# Nanobody design against a Bacteroidota phospholipase D family protein

Target, a phospholipase D family protein from Bacteroidota (possibly a single domain): MKVIGTTEISFEIENILNKANKQLILVTPYIKLNPRLQARLSEAFSKVENIYIFHRQNELLAASKEWLSSFSNVRLFPIRNLHAKIYANDSHLIICSMNLYEYSQINNHEIGVILEKTKDKEAFEDALNEVSLILKTEFPDQSL

Starting nanobody, numbered sequentially along the chain: EVQLVESGGGLVQAGGSLRLSCVASGIIIGKKPMAWYRQPPGNERDWVATIAGSIPVYADSVKGRFTVSRDNAKNTLYLQMNSLEPEDTATYYCWDINARIWGQGTLVTVSS

In silico complex, binder last:
Amino acid sequence: MKVIGTTEISFEIENILNKANKQLILVTPYIKLNPRLQARLSEAFSKVENIYIFHRQNELLAASKEWLSSFSNVRLFPIRNLHAKIYANDSHLIICSMNLYEYSQINNHEIGVILEKTKDKEAFEDALNEVSLILKTEFPDQSL
Amino acid sequence: EVQLVESGGGLVQAGGSLRLSCVASGIIIGKKPMAWYRQPPGNERDWVATIAGSIPVYADSVKGRFTVSRDNAKNTLYLQMNSLEPEDTATYYCWDINARIWGQGTLVTVSS
Repeated sequence: MKVIGTTEISFEIENILNKANKQLILVTPYIKLNPRLQARLSEAFSKVENIYIFHRQNELLAASKEWLSSFSNVRLFPIRNLHAKIYANDSHLIICSMNLYEYSQINNHEIGVILEKTKDKEAFEDALNEVSLILKTEFPDQSL
Repeated sequence: EVQLVESGGGLVQAGGSLRLSCVASGIIIGKKPMAWYRQPPGNERDWVATIAGSIPVYADSVKGRFTVSRDNAKNTLYLQMNSLEPEDTATYYCWDINARIWGQGTLVTVSS
């Protein structure tokens, strides 16, 4: 378990996207698509089996929703009162202050923690269980 | 059955241009996410560009030189390649992201 700052969070988000294989989980209240983010998401979406995106209800532009929904491996979940930011793949998970759209801009002071599935097993599972709880609260018949 | 057939590859001098085509059959490509990949000799396939809806997105290495587009009347995906460099030498593949189907590829060779 390692505490990380702004630059490291941005770097590790990119690693999570690039190294995802079976699963990618993106929990972020605000999604603002820009060319750099769309490029990284497009590359990840072309190879990853299952992508789960949780965003704050009513905070996603119609054009962005249409773009994300065009990918059949992407499941998009509007969640009421979402404020958490969690980025996870098959092996790593970040809990942090940074919204996804900010990862390429580095405009704010940010802090987070990165977990490894094997080294931080309990914390990793606890974080995923919290995401599963958020999912089931709004969508009781869905699971990760 | 869904099939993707690429064409338009060939030998071109550095600085030159080529237009690749990918004709789809068994599906209507419409606004669905489609991608171009390339495989340089002896290397893995690299992502080049994606178009989903009307929005194209490019790898940094090709931005400003390559343009992805489609013609729905012909059910065809295009890759316009300008200012070609020897590093662009590869077999180019189209990829239907949702159906997860590769084309057979078309070879592009850029000589110095």

All structures and outcomes here were computed, and no affinity was measured.

1. Tyr58His and Arg100Ile replaced two marginal binder contacts: Tyr58 in CDR2 grazed target Ala39, and Arg100 in CDR3 grazed target Ser46, Lys47 and Val48. The prediction marked this variant as probably a far worse binder, and the starting design remained the incumbent. No reliable pose emerged, and such light contacts did not explain so large a loss.

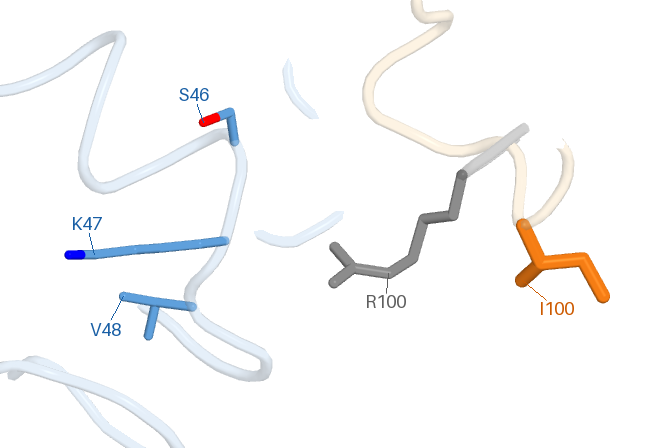
Arg100Ile overlaid on the earlier pose, with the old side chain gray, the new one orange and target Ser46, Lys47 and Val48 blue. Only one of the repeated predictions is pictured each time, with dashes for its possible hydrogen bonds; only those that persist from model to model count as bonds in the text.

2. Val57Asp changed a CDR2 residue resting on target Gln38 and Ala39, and Ile97Gly a CDR3 residue resting on target Ser46 and Phe71. With both, the modelled complex seemed far more loosely bound, and neither was kept. The binder's placement was uncertain. Removing the isoleucine's packing surface or partly burying a carboxylate could each have been costly.

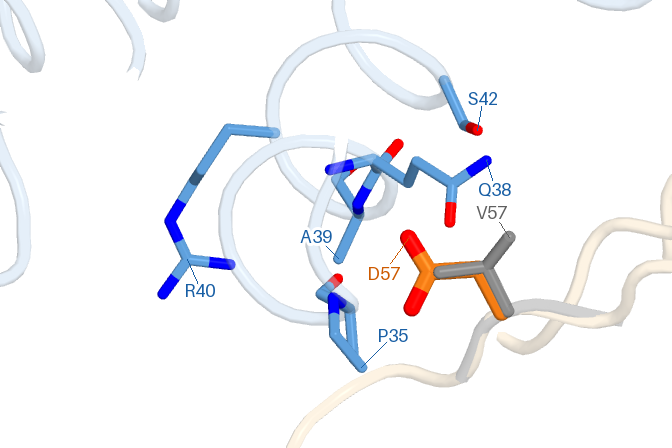
Val57Asp overlaid on the earlier pose near target Gln38, Ala39, Arg40 and Ser42.

3. Lys31Leu, Gly53Leu and Ile55Ser altered CDR1 and CDR2; of the three old residues, only Ile55 had a steady contact, with target Trp67. Judged against the incumbent, they were predicted to confer greatly diminished binding and were dropped. No dependable pose showed why, though leucine may have strained a loop that relied on glycine's flexibility.

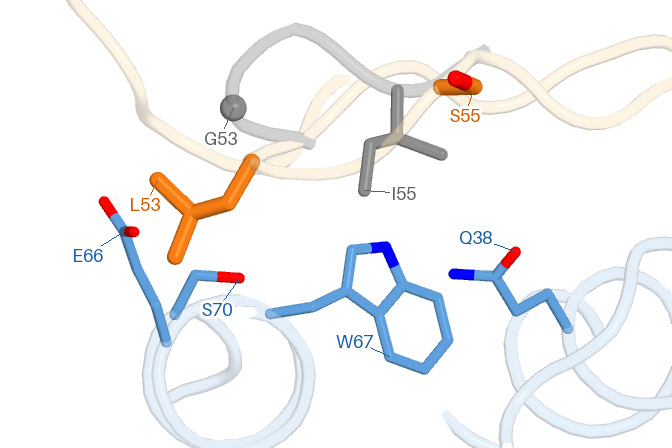
Gly53Leu and Ile55Ser overlaid on the earlier pose near target Gln38, Glu66, Trp67 and Ser70.

4. Pro33Val, Asn98Thr and Arg100Val came together. Binder Pro33 lay against target Ser70 and Phe71, binder Asn98 hydrogen-bonded to target Ser72 and the Ser70 backbone, and binder Arg100 was peripheral. The variant was rated a far worse predicted binder and set aside. Its pose was unresolved. Losing proline's rigidity or asparagine's amide might have loosened the grip on this helix end and its adjoining loop.

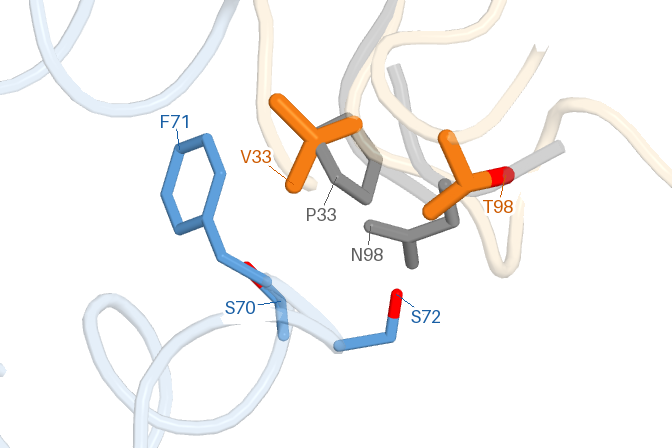
Asn98Thr and Pro33Val overlaid on the earlier pose near target Ser70, Phe71 and Ser72.

5. Ile28Asp and Gly30Glu added acids at CDR1 positions without steady contacts, while Ile55Ser shortened the side chain against target Trp67. With these, the modelled complex seemed about as tightly bound, and the incumbent stood. None of the new residues held a contact. The isoleucine therefore looked dispensable, pointing to the leucines in variant 3, unless the acids compensated here.

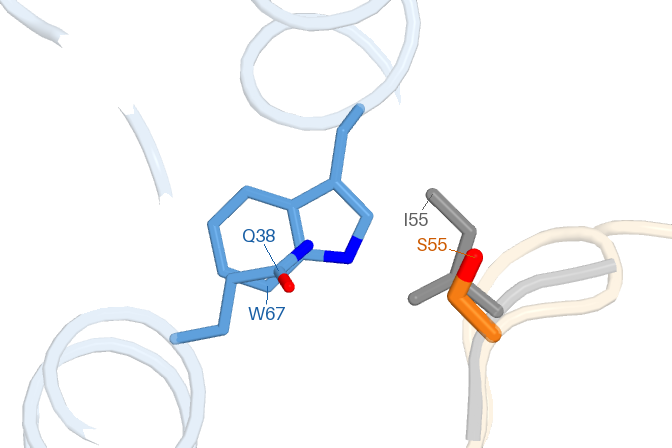
Ile55Ser near target Gln38 and Trp67.

6. Ala99Leu enlarged a CDR3 residue that had no lasting contact with the target. Judged against the incumbent, it conferred essentially no change in predicted binding and was not adopted. The leucine did not engage the target either, so its extra hydrophobic surface probably went unused.

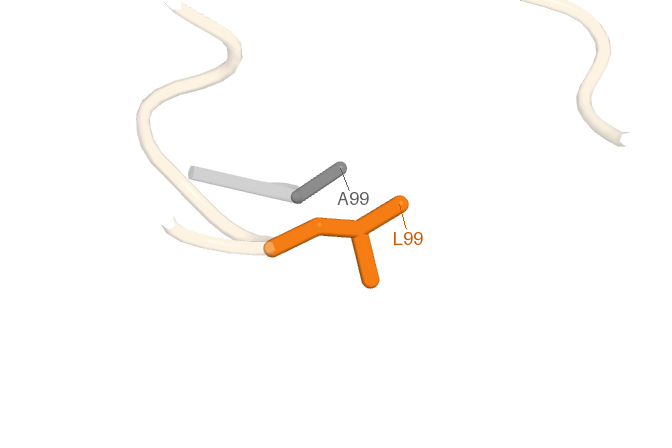
Ala99Leu, with no target residue close enough to draw.

7. Lys32Arg in CDR1 was paired with Ala99Leu, both at positions without steady target contact. The prediction marked the pair as probably a better binder, and it became the incumbent. Neither new side chain engaged the target, and binder Trp47 lost its packing against target Ala39, so the contacts did not explain the gain. Since Ala99Leu alone was neutral, the arginine presumably mattered, by itself or together with the leucine.

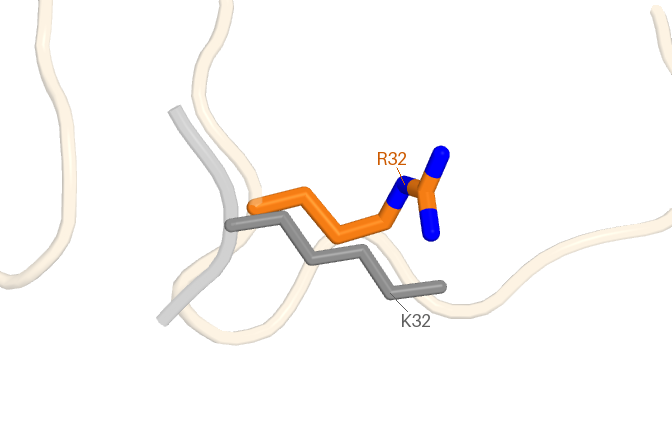
Lys32Arg, with no target residue close enough to draw.

8. Ile97Leu and Asn98Phe changed adjacent CDR3 residues, the first lying against target Ser46 and Phe71, the second hydrogen-bonding to target Ser70 and Ser72. With them, the modelled complex seemed far more loosely bound, and both were discarded. No trustworthy pose was found. Phenylalanine cannot reproduce an amide's hydrogen bonds, and leucine's different branching may also have fitted poorly.

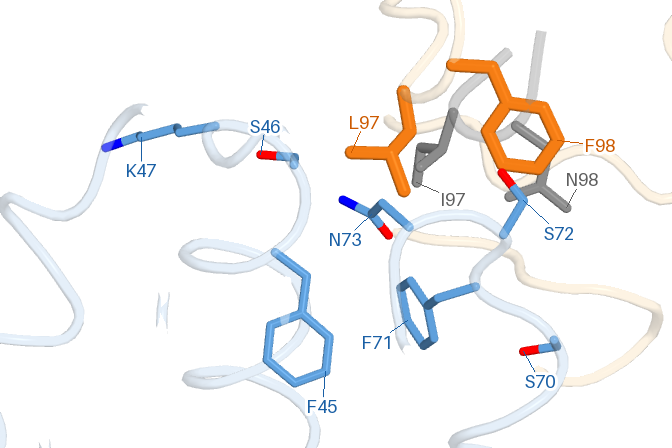
Ile97Leu and Asn98Phe near target Ser46, Lys47, Ser70, Phe71 and Ser72.

9. Val57Phe enlarged a residue touching target Gln38, Ala39 and Ser42, and Leu99Glu put a charge where there was no steady contact. Judged against the incumbent, the pair conferred sharply diminished predicted binding and was rejected. The binder could not be placed reliably. An aromatic ring may have been too bulky beside the target helix, although the glutamate could have contributed.

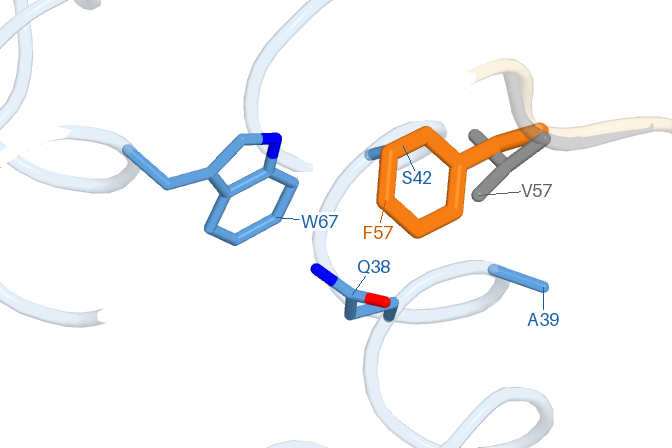
Val57Phe overlaid on the earlier pose near target Gln38, Ala39, Ser42 and Trp67.

10. Ile97Asp alone replaced the side chain against target Ser46 and Phe71. The variant was predicted to be a far worse binder, leaving the incumbent in place. Although no pose was dependable, this replacement isolated the position. Aspartate probably gave up nonpolar packing while bringing in a charge that was costly to strip of water.

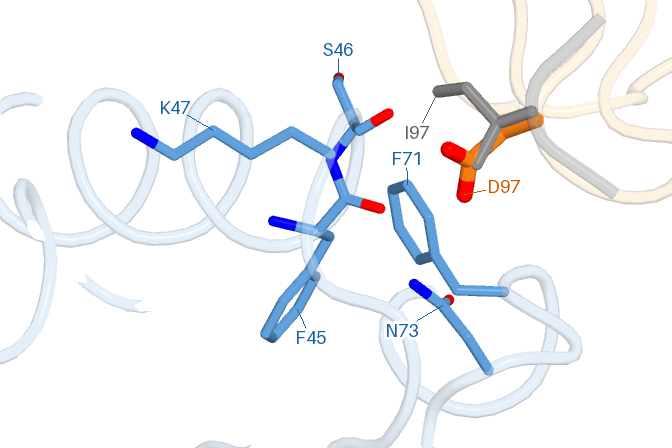
Ile97Asp overlaid on the earlier pose near target Phe45, Ser46, Lys47 and Phe71.

11. Pro33Ala, Thr50Ser and Arg100Asn each shrank a side chain. The proline touched target Ser70 and Phe71, the threonine hydrogen-bonded to target Ser46 and met Phe71, and the arginine skimmed target Lys47 to Glu49. With all three, the modelled complex seemed far more loosely bound, and none was retained. The pose was uncertain, but thinner packing around target Phe71 was a plausible cause.

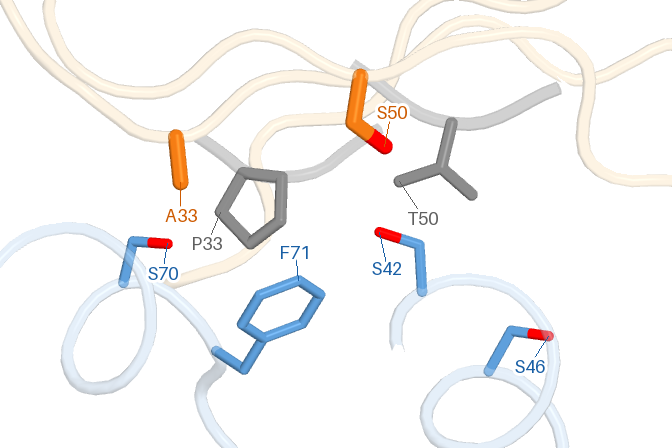
Thr50Ser and Pro33Ala near target Ser42, Ser46, Ser70 and Phe71.

12. Thr50Leu and Ala52Val enlarged two CDR2 residues in contact with target Phe71, the threonine also bonding to target Ser46. Judged against the incumbent, they were predicted to confer much weaker binding and were dropped. No convincing pose resulted. The added bulk may have crowded the aromatic ring, and leucine had no hydroxyl to offer the serine.

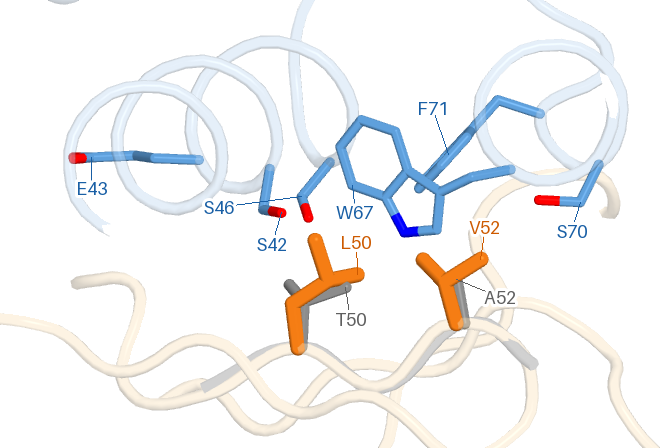
Thr50Leu and Ala52Val overlaid on the earlier pose near target Ser42, Ser46, Trp67 and Phe71.

13. Pro33Ser, Ala35Ser and Ile55Leu replaced the proline against target Ser70 and Phe71, an alanine grazing target Ser46, and an isoleucine now only brushing target Gln38 and Trp67. The prediction marked this variant as probably a worse binder, and the incumbent stayed. Binder Ser33 retained only target Phe71, binder Ser35 remained marginal, and binder Leu55 settled against target Trp67. Elsewhere, binder Tyr37 took over from Thr50 in bonding to target Ser46, while CDR3 gained packing with target Lys47 but lost contacts with Ser70 and Phe71. A less rigid CDR1 might have been responsible, though no replacement was isolated.

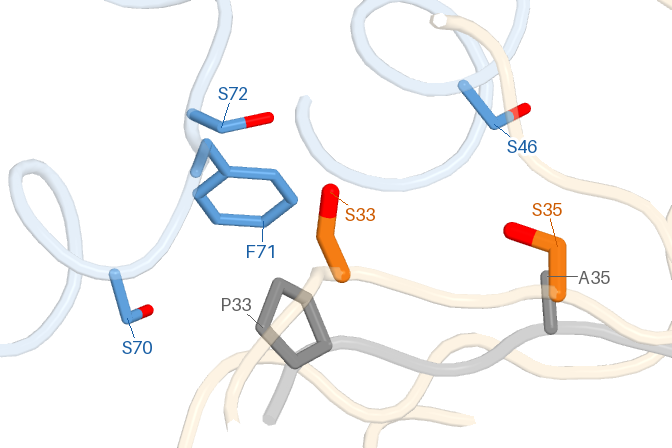
Pro33Ser and Ala35Ser near target Ser46, Ser70, Phe71 and Ser72.

14. Val57Gly removed the side chain lying against target Gln38, Ala39 and Ser42. With it, the modelled complex seemed far more tightly bound, and the variant became the incumbent. Glycine only grazed target Ala39, while binder Ala52 gained packing against target Trp67. A purely hydrophobic side chain may have suited this partly polar patch poorly, or glycine may have let CDR2 settle differently.

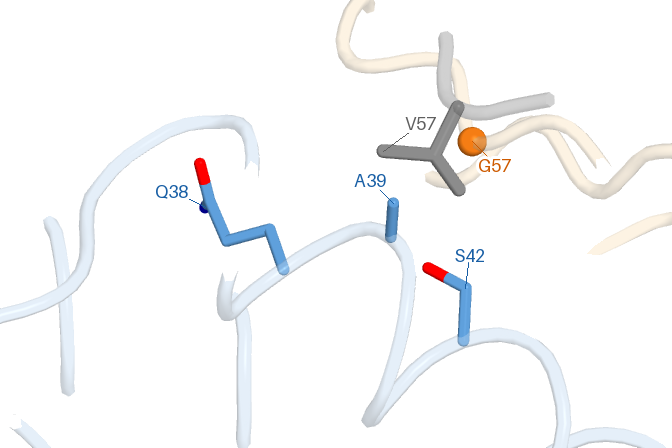
Val57Gly near target Gln38, Ala39 and Ser42.

15. Ala35Asn, Gly57Thr and Tyr58Thr changed three light contacts, the first with target Ser46 and the others with target Ala39. Judged against the incumbent, they conferred improved predicted binding and were carried forward. Binder Asn35 packed against target Ser46, binder Thr57 met target Gln38 and Ala39 and hydrogen-bonded to Ser42, and binder Thr58 stayed marginal. CDR3 gained target Lys47 and lost contacts with Ser70 and Phe71, so the similar shift in variant 13 was probably not harmful in itself. Threonine is about valine's size, suggesting that polarity mattered at position 57, but the gain could not be assigned to one replacement.

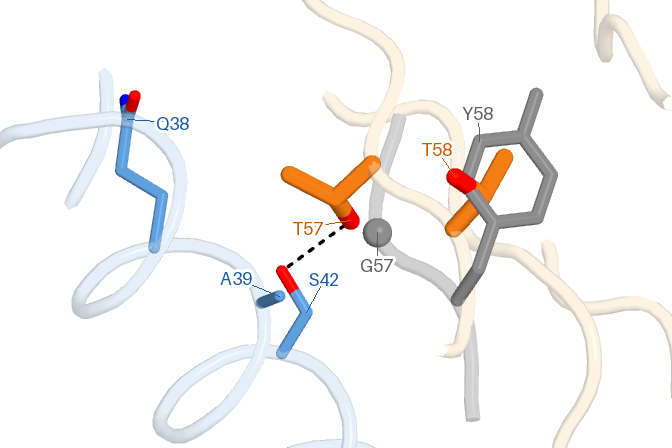
Gly57Thr and Tyr58Thr near target Gln38, Ala39 and Ser42.

Variant 15 was the best overall and was predicted to bind far better than the start, with a confidently modelled interface. Relative to the start, it carried Lys32Arg, Ala35Asn, Val57Thr, Tyr58Thr and Ala99Leu.

Final sequence: EVQLVESGGGLVQAGGSLRLSCVASGIIIGKRPMNWYRQPPGNERDWVATIAGSIPTTADSVKGRFTVSRDNAKNTLYLQMNSLEPEDTATYYCWDINLRIWGQGTLVTVSS

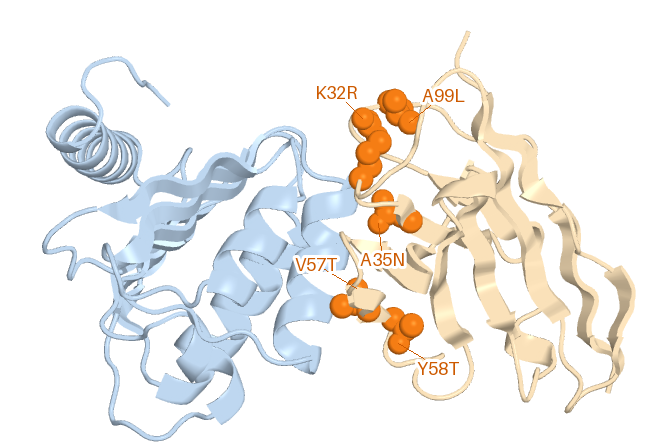
The final complex, with the target pale blue, the binder pale orange and side chains that differ from the start as orange spheres.

The predictions favored a binder spanning the target helix from Gln38 to Lys47 and the neighboring patch from Trp67 to Ser72. On the helix, binder Tyr37 and Trp95 hydrogen-bonded to target Ser46, binder Trp47 covered target Ala39, Ser42 and Glu43, and binder Asp60 formed a salt bridge with target Arg40. These four binder residues were never varied, so their importance was inferred from contacts alone.

Among the binder positions tested, the predictions favored hydrophobic isoleucine at 97 and glycine or small, polar threonine at 57. On the weaker evidence of combined replacements, they also favored proline at 33, asparagine's amide at 98, compact threonine and alanine at 50 and 52, and Asn35 with Thr58. Arg32 appeared to help alongside Leu99 without any steady target contact, while position 55 seemed more tolerant.

The clearest thing to avoid was aspartate at binder position 97. Variants with an acid or an aromatic ring at 57, extra bulk at 50 and 52, or any tested replacement of Pro33, Asn98 or Arg100 were also predicted to bind worse, though always with other changes present.